The target is the carrier domain of the non-reducing polyketide synthase dpfgA from Gibberella zeae: SDHDQESTALLSLLSEHLNCSQGIPPDTRLGEIGLDSLVAIQLKSDVEKAFGKRLSLDTIDENLTFSDLYRMVLNHD

The starting binder is a nanobody: EVQLVESGGGLVQAGGSLRLSCVASGITYDRNLMAWYRQPPGNERDWVATIISTIKQYADSVKGRFTVSRDNAKNTLYLQMNSLEPEDTATYYCWDNPDEIWGQGTLVTVSS

Computed backbone of the complex, before any changes:
Amino acid sequence: SDHDQESTALLSLLSEHLNCSQGIPPDTRLGEIGLDSLVAIQLKSDVEKAFGKRLSLDTIDENLTFSDLYRMVLNHD
Amino acid sequence: EVQLVESGGGLVQAGGSLRLSCVASGITYDRNLMAWYRQPPGNERDWVATIISTIKQYADSVKGRFTVSRDNAKNTLYLQMNSLEPEDTATYYCWDNPDEIWGQGTLVTVSS
Repeated sequence: SDHDQESTALLSLLSEHLNCSQGIPPDTRLGEIGLDSLVAIQLKSDVEKAFGKRLSLDTIDENLTFSDLYRMVLNHD
Repeated sequence: EVQLVESGGGLVQAGGSLRLSCVASGITYDRNLMAWYRQPPGNERDWVATIISTIKQYADSVKGRFTVSRDNAKNTLYLQMNSLEPEDTATYYCWDNPDEIWGQGTLVTVSS
């Protein structure tokens, strides 16, 4: 379904930038798997291109959890 | 208000099986990401499994033995636990993404 395709795309993008190929506990802080300020800029750009979403750089930092990012990108109304 | 209620725990011998359930109640909204965690006695809470839409992810320690699934019509998340070992003894909790809440837990005790 559309949710499956979007979720797979997001997980794939994360694996390109972060150390998360084996699965991501929802409360994992992104800094624990490789996020820093440079990676955040790259990830933001890729997510915006893939999903057409605009993400705030101020909200993407090492303390953001995977579940937070998932909600920001894929929780539509 | 949303509540998560886990059930299905109990005492089981090593090698046995249990199926845990987590019923979500309250206002229904998008729960595409849900997870199971467990807390062994005297230890920190550990991640067990996540379901993201239909994608399933597992901690290495449970791969091949545990299966996460859900029934969206019943707002119920399941954890099928096979080939149980004493180290699986823990209180098992479910968790959902939009609410970021925990249930009260269900105790699983695996005897040798």

The site combines two helical stretches of the target, around His3 to Leu11 and Phe66 to Leu74, with a loop running from Cys20 to Asp27. It offers nonpolar surface at Leu11, Pro26, Phe66 and Tyr70, and polar groups at Asp4, Ser67 and Arg71. Residues are numbered sequentially along each chain, without an antibody scheme. All complexes described here are computed models, and the outcomes drawn from them are predictions, not measurements.

## Mutant 1

Binder Leu33 in CDR1 rests on target Pro26, Phe66 and Tyr70, and binder Ile52 in CDR2 on target Leu11, Phe66 and Tyr70. The edits are Leu33 to Val and Ile52 to Val. The mutant is predicted to bind worse than the starting design, which remains the running best. Val33 touches target Pro26 and Ser67, and Val52 only Tyr70. Neither reaches Phe66, so the shorter side chains probably cover the nonpolar patch less well.

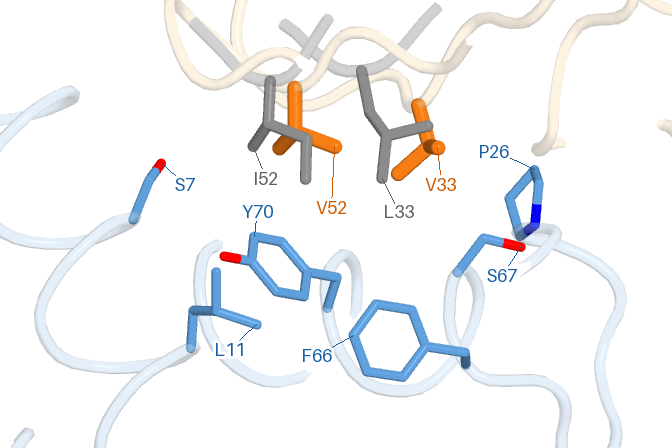
Leu33 to Val and Ile52 to Val near target Leu11, Pro26, Phe66 and Tyr70, with old side chains gray, new ones orange and target residues blue. These views use one predicted model apiece and draw its polar contacts as dashes; the discussion ignores those that don't recur across predictions.

## Mutant 2

Leu33 to Val is now paired with Asn97 to Arg in CDR3, where the asparagine hydrogen-bonds to the backbone of target Ser67 and, through its own backbone, to Arg71. The calculation disfavors the pair. Val33 again misses target Phe66 and Tyr70, and Arg97 finds no lasting partner, perhaps repelled by target Arg71. Either loss could account for the result.

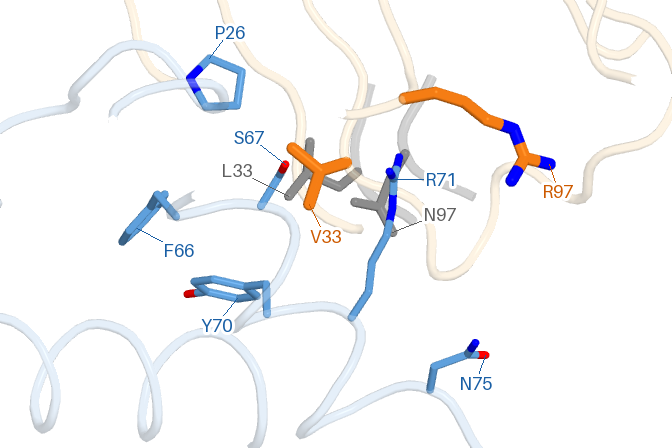
Leu33 to Val and Asn97 to Arg near target Pro26, Ser67, Tyr70 and Arg71.

## Mutant 3

Ile55 to Thr changes a CDR2 residue lying against target Ser7, Thr8 and Leu11, and Pro98 to Tyr a CDR3 residue that grazes target Asn75. This mutant is predicted to bind better, and both edits enter the running best. Thr55 keeps only the Leu11 contact, Tyr98 rests on Asn75, and binder Asn97 gains packing on target Ser67 and a further hydrogen bond to Arg71. A better-seated CDR3 is a plausible cause, though the edits are not separated.

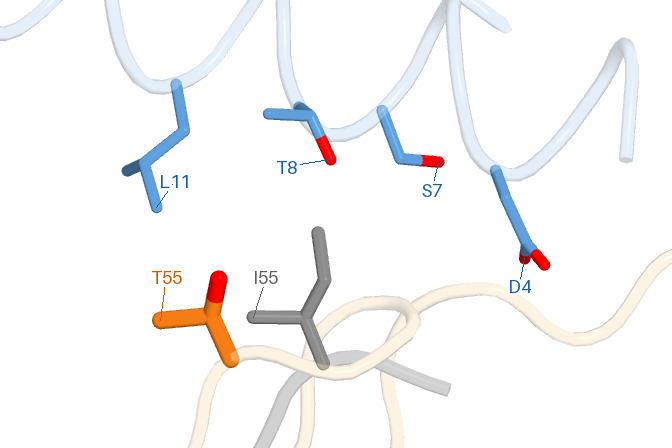
Ile55 to Thr beside target Ser7, Thr8 and Leu11.

## Mutant 4

Two CDR1 edits come together, Tyr29 to Ser and Leu33 to Met. In the running best, Tyr29 has no stable contact and Leu33 touches only target Tyr70. Predicted binding is about the same, and neither edit is kept. Ser29 stays unengaged, while Met33 spans target Pro26, Phe66, Ser67 and Tyr70. The contacts do not explain why this wider coverage brings no gain.

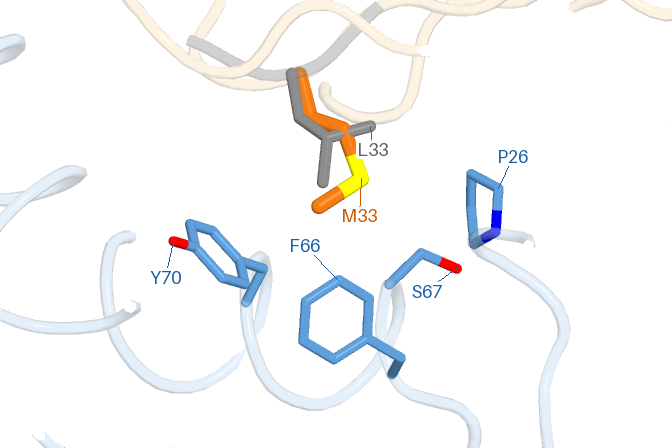
Leu33 to Met among target Pro26, Phe66, Ser67 and Tyr70.

## Mutant 5

The edits are Asn97 to Asp, at the residue bonded to target Ser67 and Arg71, and Tyr98 to Trp, at the ring against target Asn75. The calculation strongly disfavors them. Trp98 still meets Asn75, and Asp97 forms a salt bridge with Arg71, but the asparagine's hydrogen bonds are gone. An aspartate side chain cannot donate a hydrogen bond to a backbone carbonyl, which may matter more than the new charge pair.

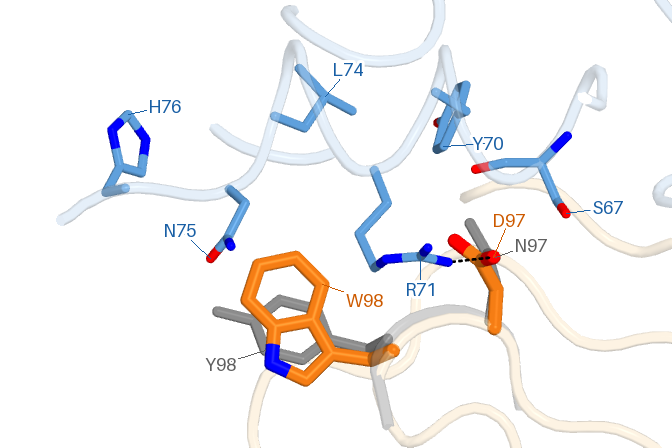
Asn97 to Asp and Tyr98 to Trp near target Ser67, Arg71 and Asn75.

## Mutant 6

Leu33 to Met returns with the reversion Tyr98 to Pro, replacing residues that touch target Tyr70 and Asn75, respectively. The mutant is predicted to bind worse. Met33 spreads as before, but Pro98 only brushes the target, and binder Asn97 loses the contacts it gained in mutant 3. Since Met33 was part of a neutral pair in mutant 4, the proline is the likelier cause, perhaps by restricting the CDR3 backbone.

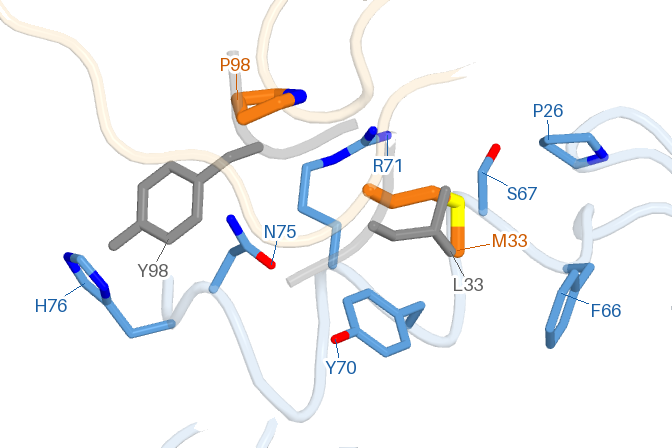
Leu33 to Met and Tyr98 to Pro with target Pro26, Phe66, Tyr70 and Asn75.

## Mutant 7

Ile52 to Phe enlarges the side chain on target Leu11, Phe66 and Tyr70, while Tyr98 to Leu removes the ring on target Asn75. Predicted binding is far worse. Phe52 retains those neighbors and adds target Ser7, whereas Leu98 scarcely reaches Arg71 and Asn75. The phenyl ring may fit the patch poorly, but the contacts alone do not explain so large a drop.

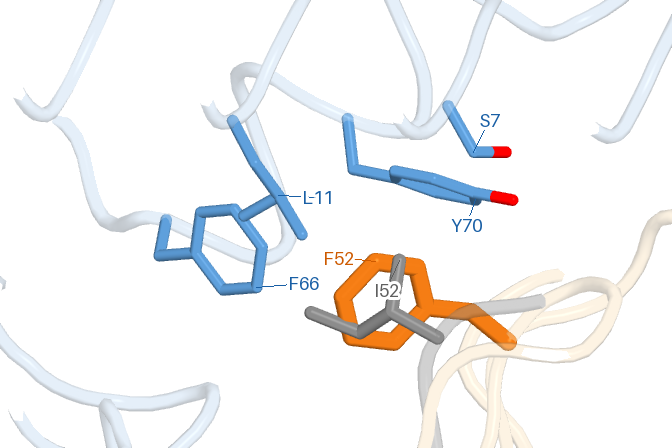
Ile52 to Phe among target Ser7, Leu11, Phe66 and Tyr70.

## Mutant 8

The same two residues, on the target's nonpolar patch and its Asn75, undergo Ile52 to Leu and Tyr98 to Asp. This pair is strongly disfavored by the calculation. Leu52 trades target Leu11 for Ser7, and Asp98 makes only glancing contact. Leucine matches isoleucine in size but branches differently, so shape may matter at position 52, although the aspartate could also carry the penalty.

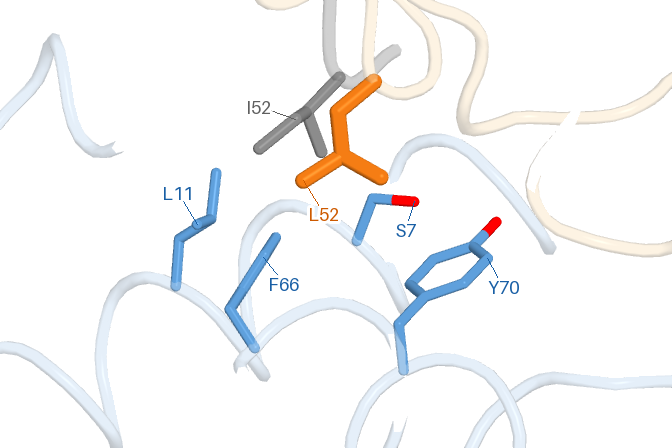
Ile52 to Leu among target Ser7, Leu11, Phe66 and Tyr70.

## Mutant 9

Tyr98 to Lys, at the contact with target Asn75, accompanies Glu100 to Phe. This CDR3 glutamate forms a salt bridge with target Arg71 but also lies near the like-charged Asp68. The mutant is predicted to bind worse. Phe100 leans on Arg71 and the Lys98 backbone bonds to it, but the salt bridge and a hydrogen bond from binder Asn97 disappear. Those losses plausibly outweigh any relief from repulsion.

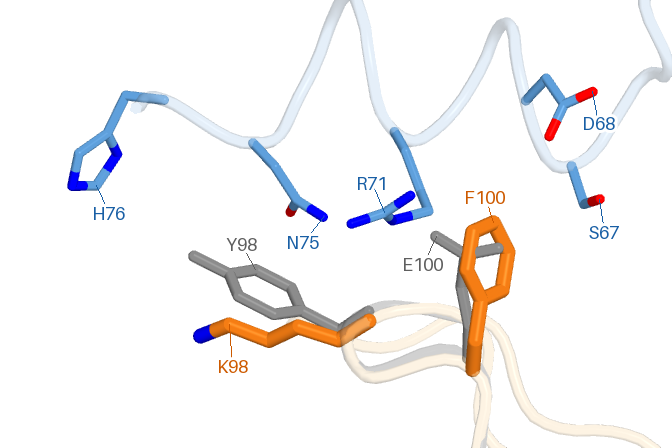
Tyr98 to Lys and Glu100 to Phe near target Asp68, Arg71 and Asn75.

## Mutant 10

Asn32 to Gly removes a CDR1 side chain that skims target Ser7 and Leu74, and Trp95 to Phe shrinks a CDR3 ring on target Pro26 and Ser67. The calculation shows no clear preference, so the running best stands. The Gly32 backbone bonds to Ser7, Phe95 loses steady contact, and binder Tyr37 now meets Pro26. Gains and losses may roughly cancel.

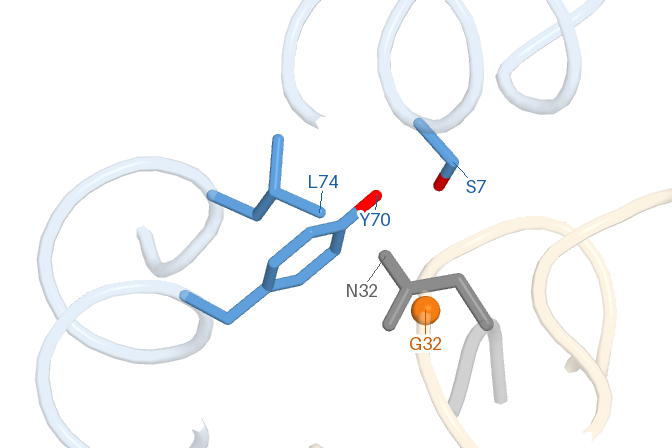
Asn32 to Gly with target Ser7, Tyr70 and Leu74.

## Mutant 11

Thr50 to Phe alters a CDR2 residue that hardly touches target Ile24 and Pro26, and Tyr98 to Arg alters the partner of target Asn75. The prediction is for much worse binding. Arg98 keeps that contact and Phe50 reaches target Pro26 and Phe66, but binder Ile52 and Thr55 both leave target Leu11. The added bulk may lever CDR2 away from that helix.

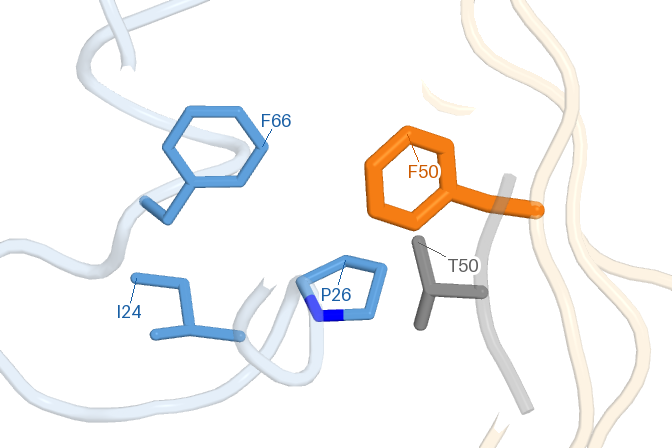
Thr50 to Phe beside target Ile24, Pro26 and Phe66.

## Mutant 12

Asp30 to Pro replaces a CDR1 residue hydrogen-bonded to target His3, and Ile52 to Val shortens the side chain on target Leu11, Phe66 and Tyr70. The calculation disfavors this mutant by a wide margin. Pro30 has no stable partner, and Val52 holds only Tyr70. The repeat of the loss seen in mutant 1 suggests that valine is too short, though the proline may contribute.

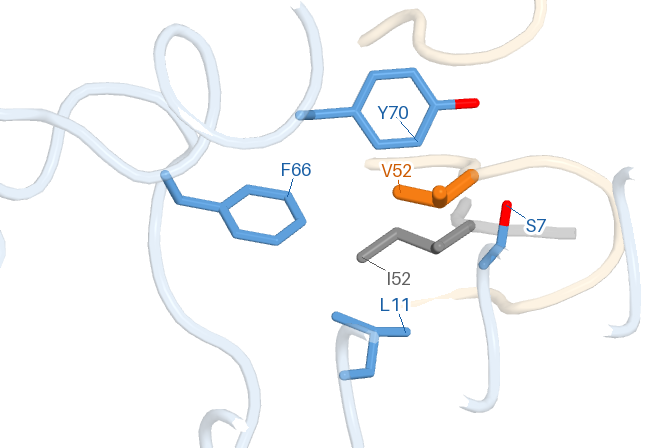
Ile52 to Val among target Ser7, Leu11, Phe66 and Tyr70.

## Mutant 13

Ser53 to His is combined with Tyr98 to Lys. The CDR2 serine hydrogen-bonds to target Asp4, and the tyrosine rests on target Asn75. The mutant is predicted to bind worse. His53 lies against target His3 and Asp4 without that bond, and Lys98 is only loosely engaged. Bulk at position 53 or the weakened Asn75 contact could be responsible.

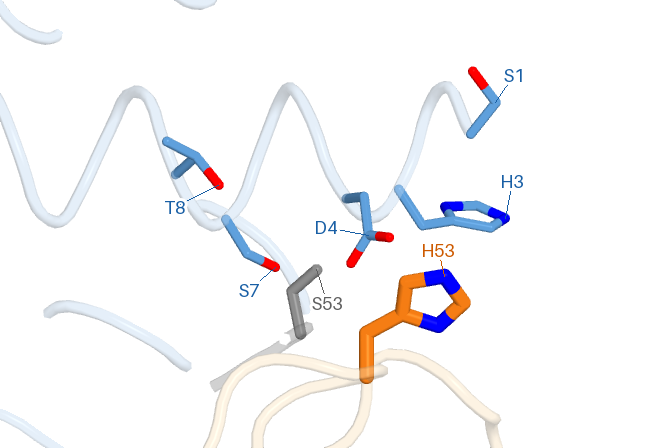
Ser53 to His near target His3, Asp4, Ser7 and Thr8.

## Mutant 14

Leu33 to Met, at the contact with target Tyr70, is combined with Ser53 to Gly, at the hydrogen bond to target Asp4. The calculation favors this mutant, which becomes the running best. Met33 covers target Pro26, Phe66, Ser67 and Tyr70, Gly53 makes little contact, and binder Asn32 now engages target Tyr70 and Asn75. Earlier mutants with Met33 gave no gain, so the glycine may let the loops settle in a way that suits the methionine.

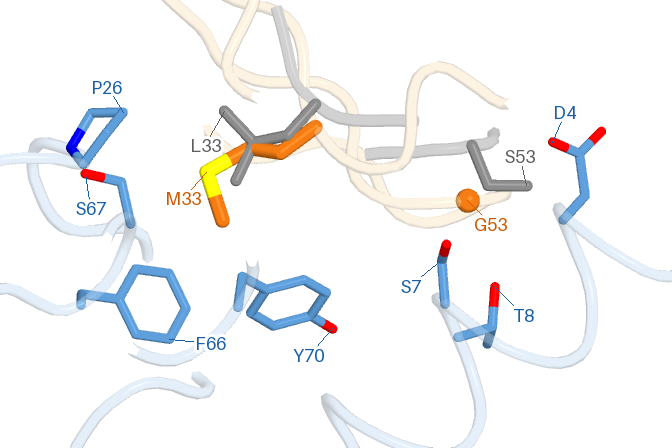
Leu33 to Met and Ser53 to Gly with target Asp4, Pro26, Phe66 and Tyr70.

## Mutant 15

The edits are Asn32 to His and Tyr98 to Thr. Asn32 now touches target Tyr70 and Leu74 and bonds to Asn75, which Tyr98 meets through both packing and a backbone hydrogen bond. Predicted binding improves, and both edits are carried forward. His32 keeps the asparagine's contacts and adds target Arg71, while Thr98 retains only the backbone bond. The imidazole probably supplies more packing surface while still hydrogen-bonding, but its share of the gain is not isolated.

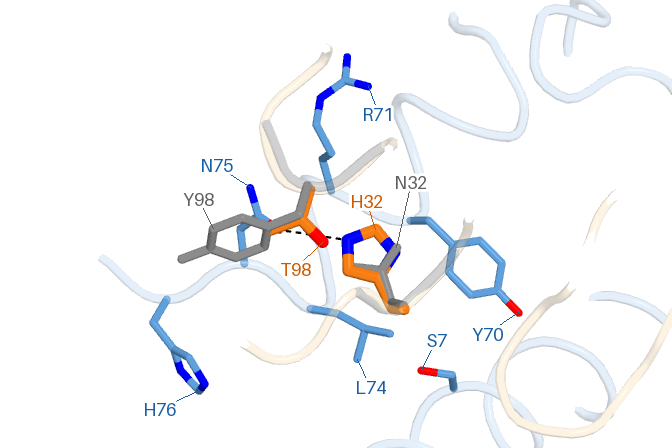
Asn32 to His and Tyr98 to Thr near target Tyr70, Arg71, Leu74 and Asn75.

## Mutant 16

Gly53 to Leu adds a side chain where the binder skims target Asp4, Ser7 and Thr8, and Asn97 to Gly removes one bonded to target Ser67 and Arg71. The mutant is predicted to bind far worse. Leu53 meets target His3 and Asp4, Gly97 forms neither bond, and binder His32 loses its packing. Crowding at one helix and a lost anchor at the other may together shift the binder.

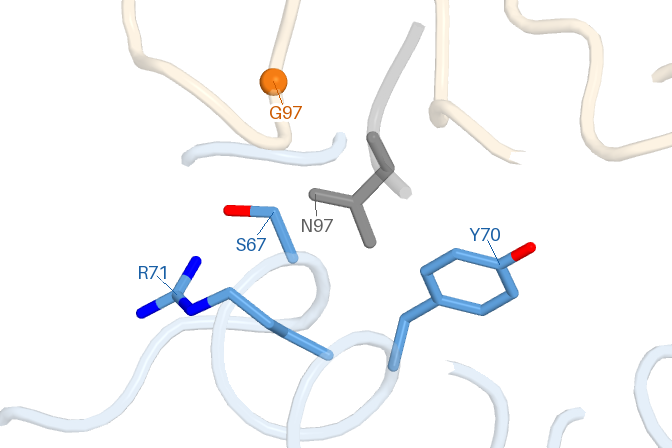
Asn97 to Gly beside target Ser67, Tyr70 and Arg71.

## Mutant 17

His32 to Ala truncates the residue contacting target Tyr70, Arg71, Leu74 and Asn75, and Tyr58 to Val changes a CDR2 residue that grazes target Gly23. The pair is disfavored by the calculation. Ala32 only brushes target Ser7 and Leu74, and Val58 makes no lasting contact. The histidine had much more to lose, making its removal the likelier cause.

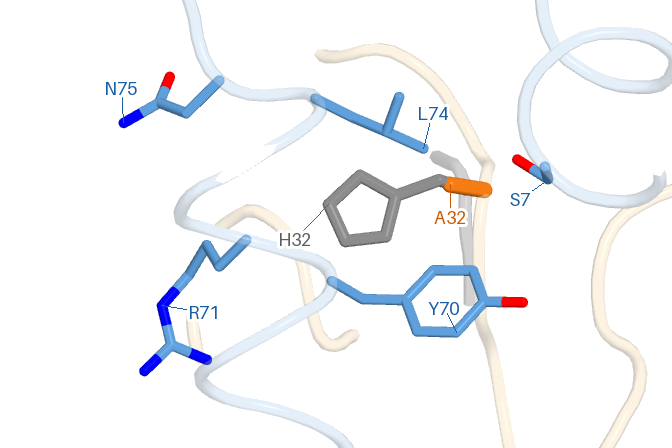
His32 to Ala with target Tyr70, Arg71, Leu74 and Asn75.

## Mutant 18

Asp30 to Val replaces an acid lying on target His3 and near Glu6, and Thr98 to Ala trims a residue whose backbone bonds to target Asn75. Predicted binding is essentially unchanged, and the edits are not kept. Val30 still touches His3 and Ala98 preserves the bond, which suggests that neither contact needs the old side chain.

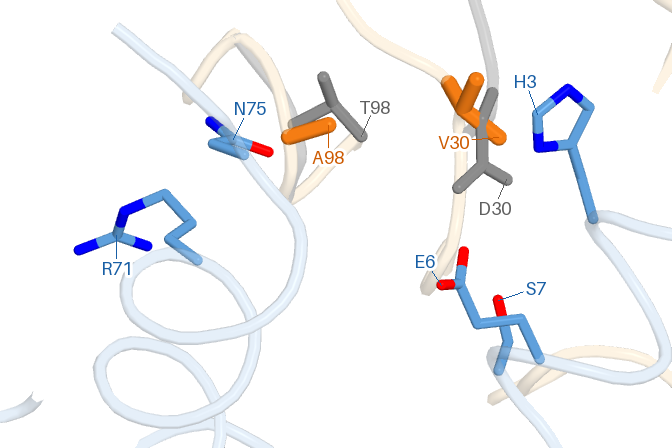
Asp30 to Val and Thr98 to Ala near target His3, Glu6 and Asn75.

## Mutant 19

Gly53 to Arg puts a long side chain where glycine lightly meets target Asp4, Ser7 and Thr8, and Asn97 to Gln extends the amide bonded to target Ser67 and Arg71. The calculation strongly disfavors the result. Arg53 touches target His3 without pairing with Asp4. Gln97 bonds to target Ser67, Arg71 and Asn75, but binder His32 loses target Arg71 and Leu74. Despite ample hydrogen bonding, the larger residues may disturb the surrounding fit.

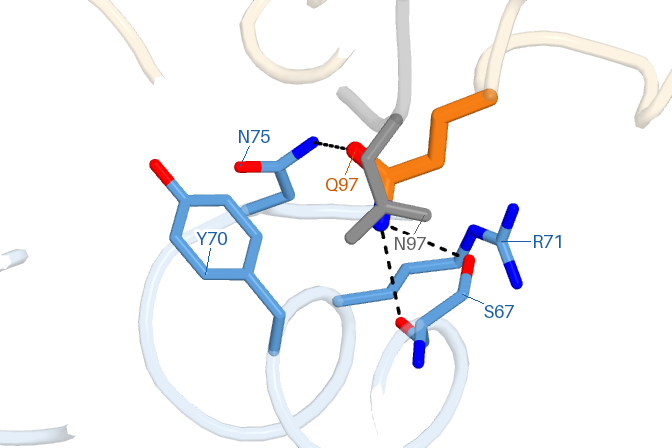
Asn97 to Gln beside target Ser67, Tyr70, Arg71 and Asn75.

## The resulting design

The overall best is mutant 15, which is predicted to bind far better than the starting design and has a confidently modeled interface. It carries Asn32 to His, Leu33 to Met, Ser53 to Gly, Ile55 to Thr and Pro98 to Thr.

Its sequence is: EVQLVESGGGLVQAGGSLRLSCVASGITYDRHMMAWYRQPPGNERDWVATIIGTTKQYADSVKGRFTVSRDNAKNTLYLQMNSLEPEDTATYYCWDNTDEIWGQGTLVTVSS

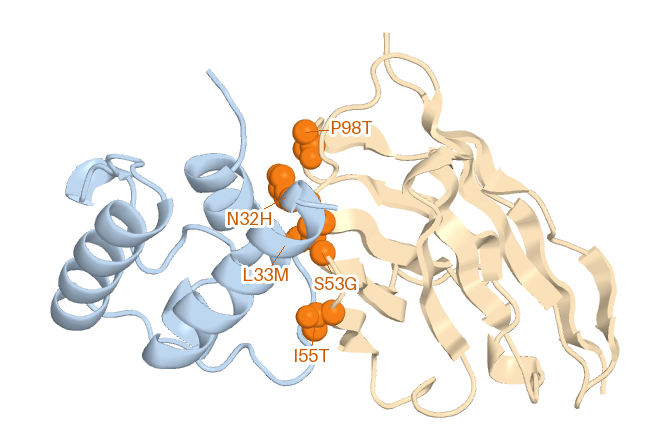
The whole final complex, with the target pale blue, the binder pale orange and side chains that differ from the start as orange spheres.

Because the edits come in pairs, preferences at single positions are inferences. The predictions favor well-fitted nonpolar cover for target Leu11, Pro26, Phe66 and Tyr70, supplied by isoleucine at binder position 52 and a flexible methionine at 33. Binder Tyr37, Trp47 and Trp95 add aromatic packing around target Pro26. Along target Ser67 to Asn75, they favor polar partners: histidine at 32 to pack and hydrogen-bond, the short amide of asparagine at 97, and glutamate at 100 to pair with target Arg71. Glycine appears to suit position 53, and in the final setting threonine or alanine suffices at 98, where the backbone makes the contact.

The calculation disfavors mutants with valine at 33, phenylalanine at 50, a large side chain at 53, a return to proline at 98, or any of the tested replacements for Ile52, Asn97 and Glu100. Added contacts appear most useful when they leave the neighboring packing and hydrogen bonds in place.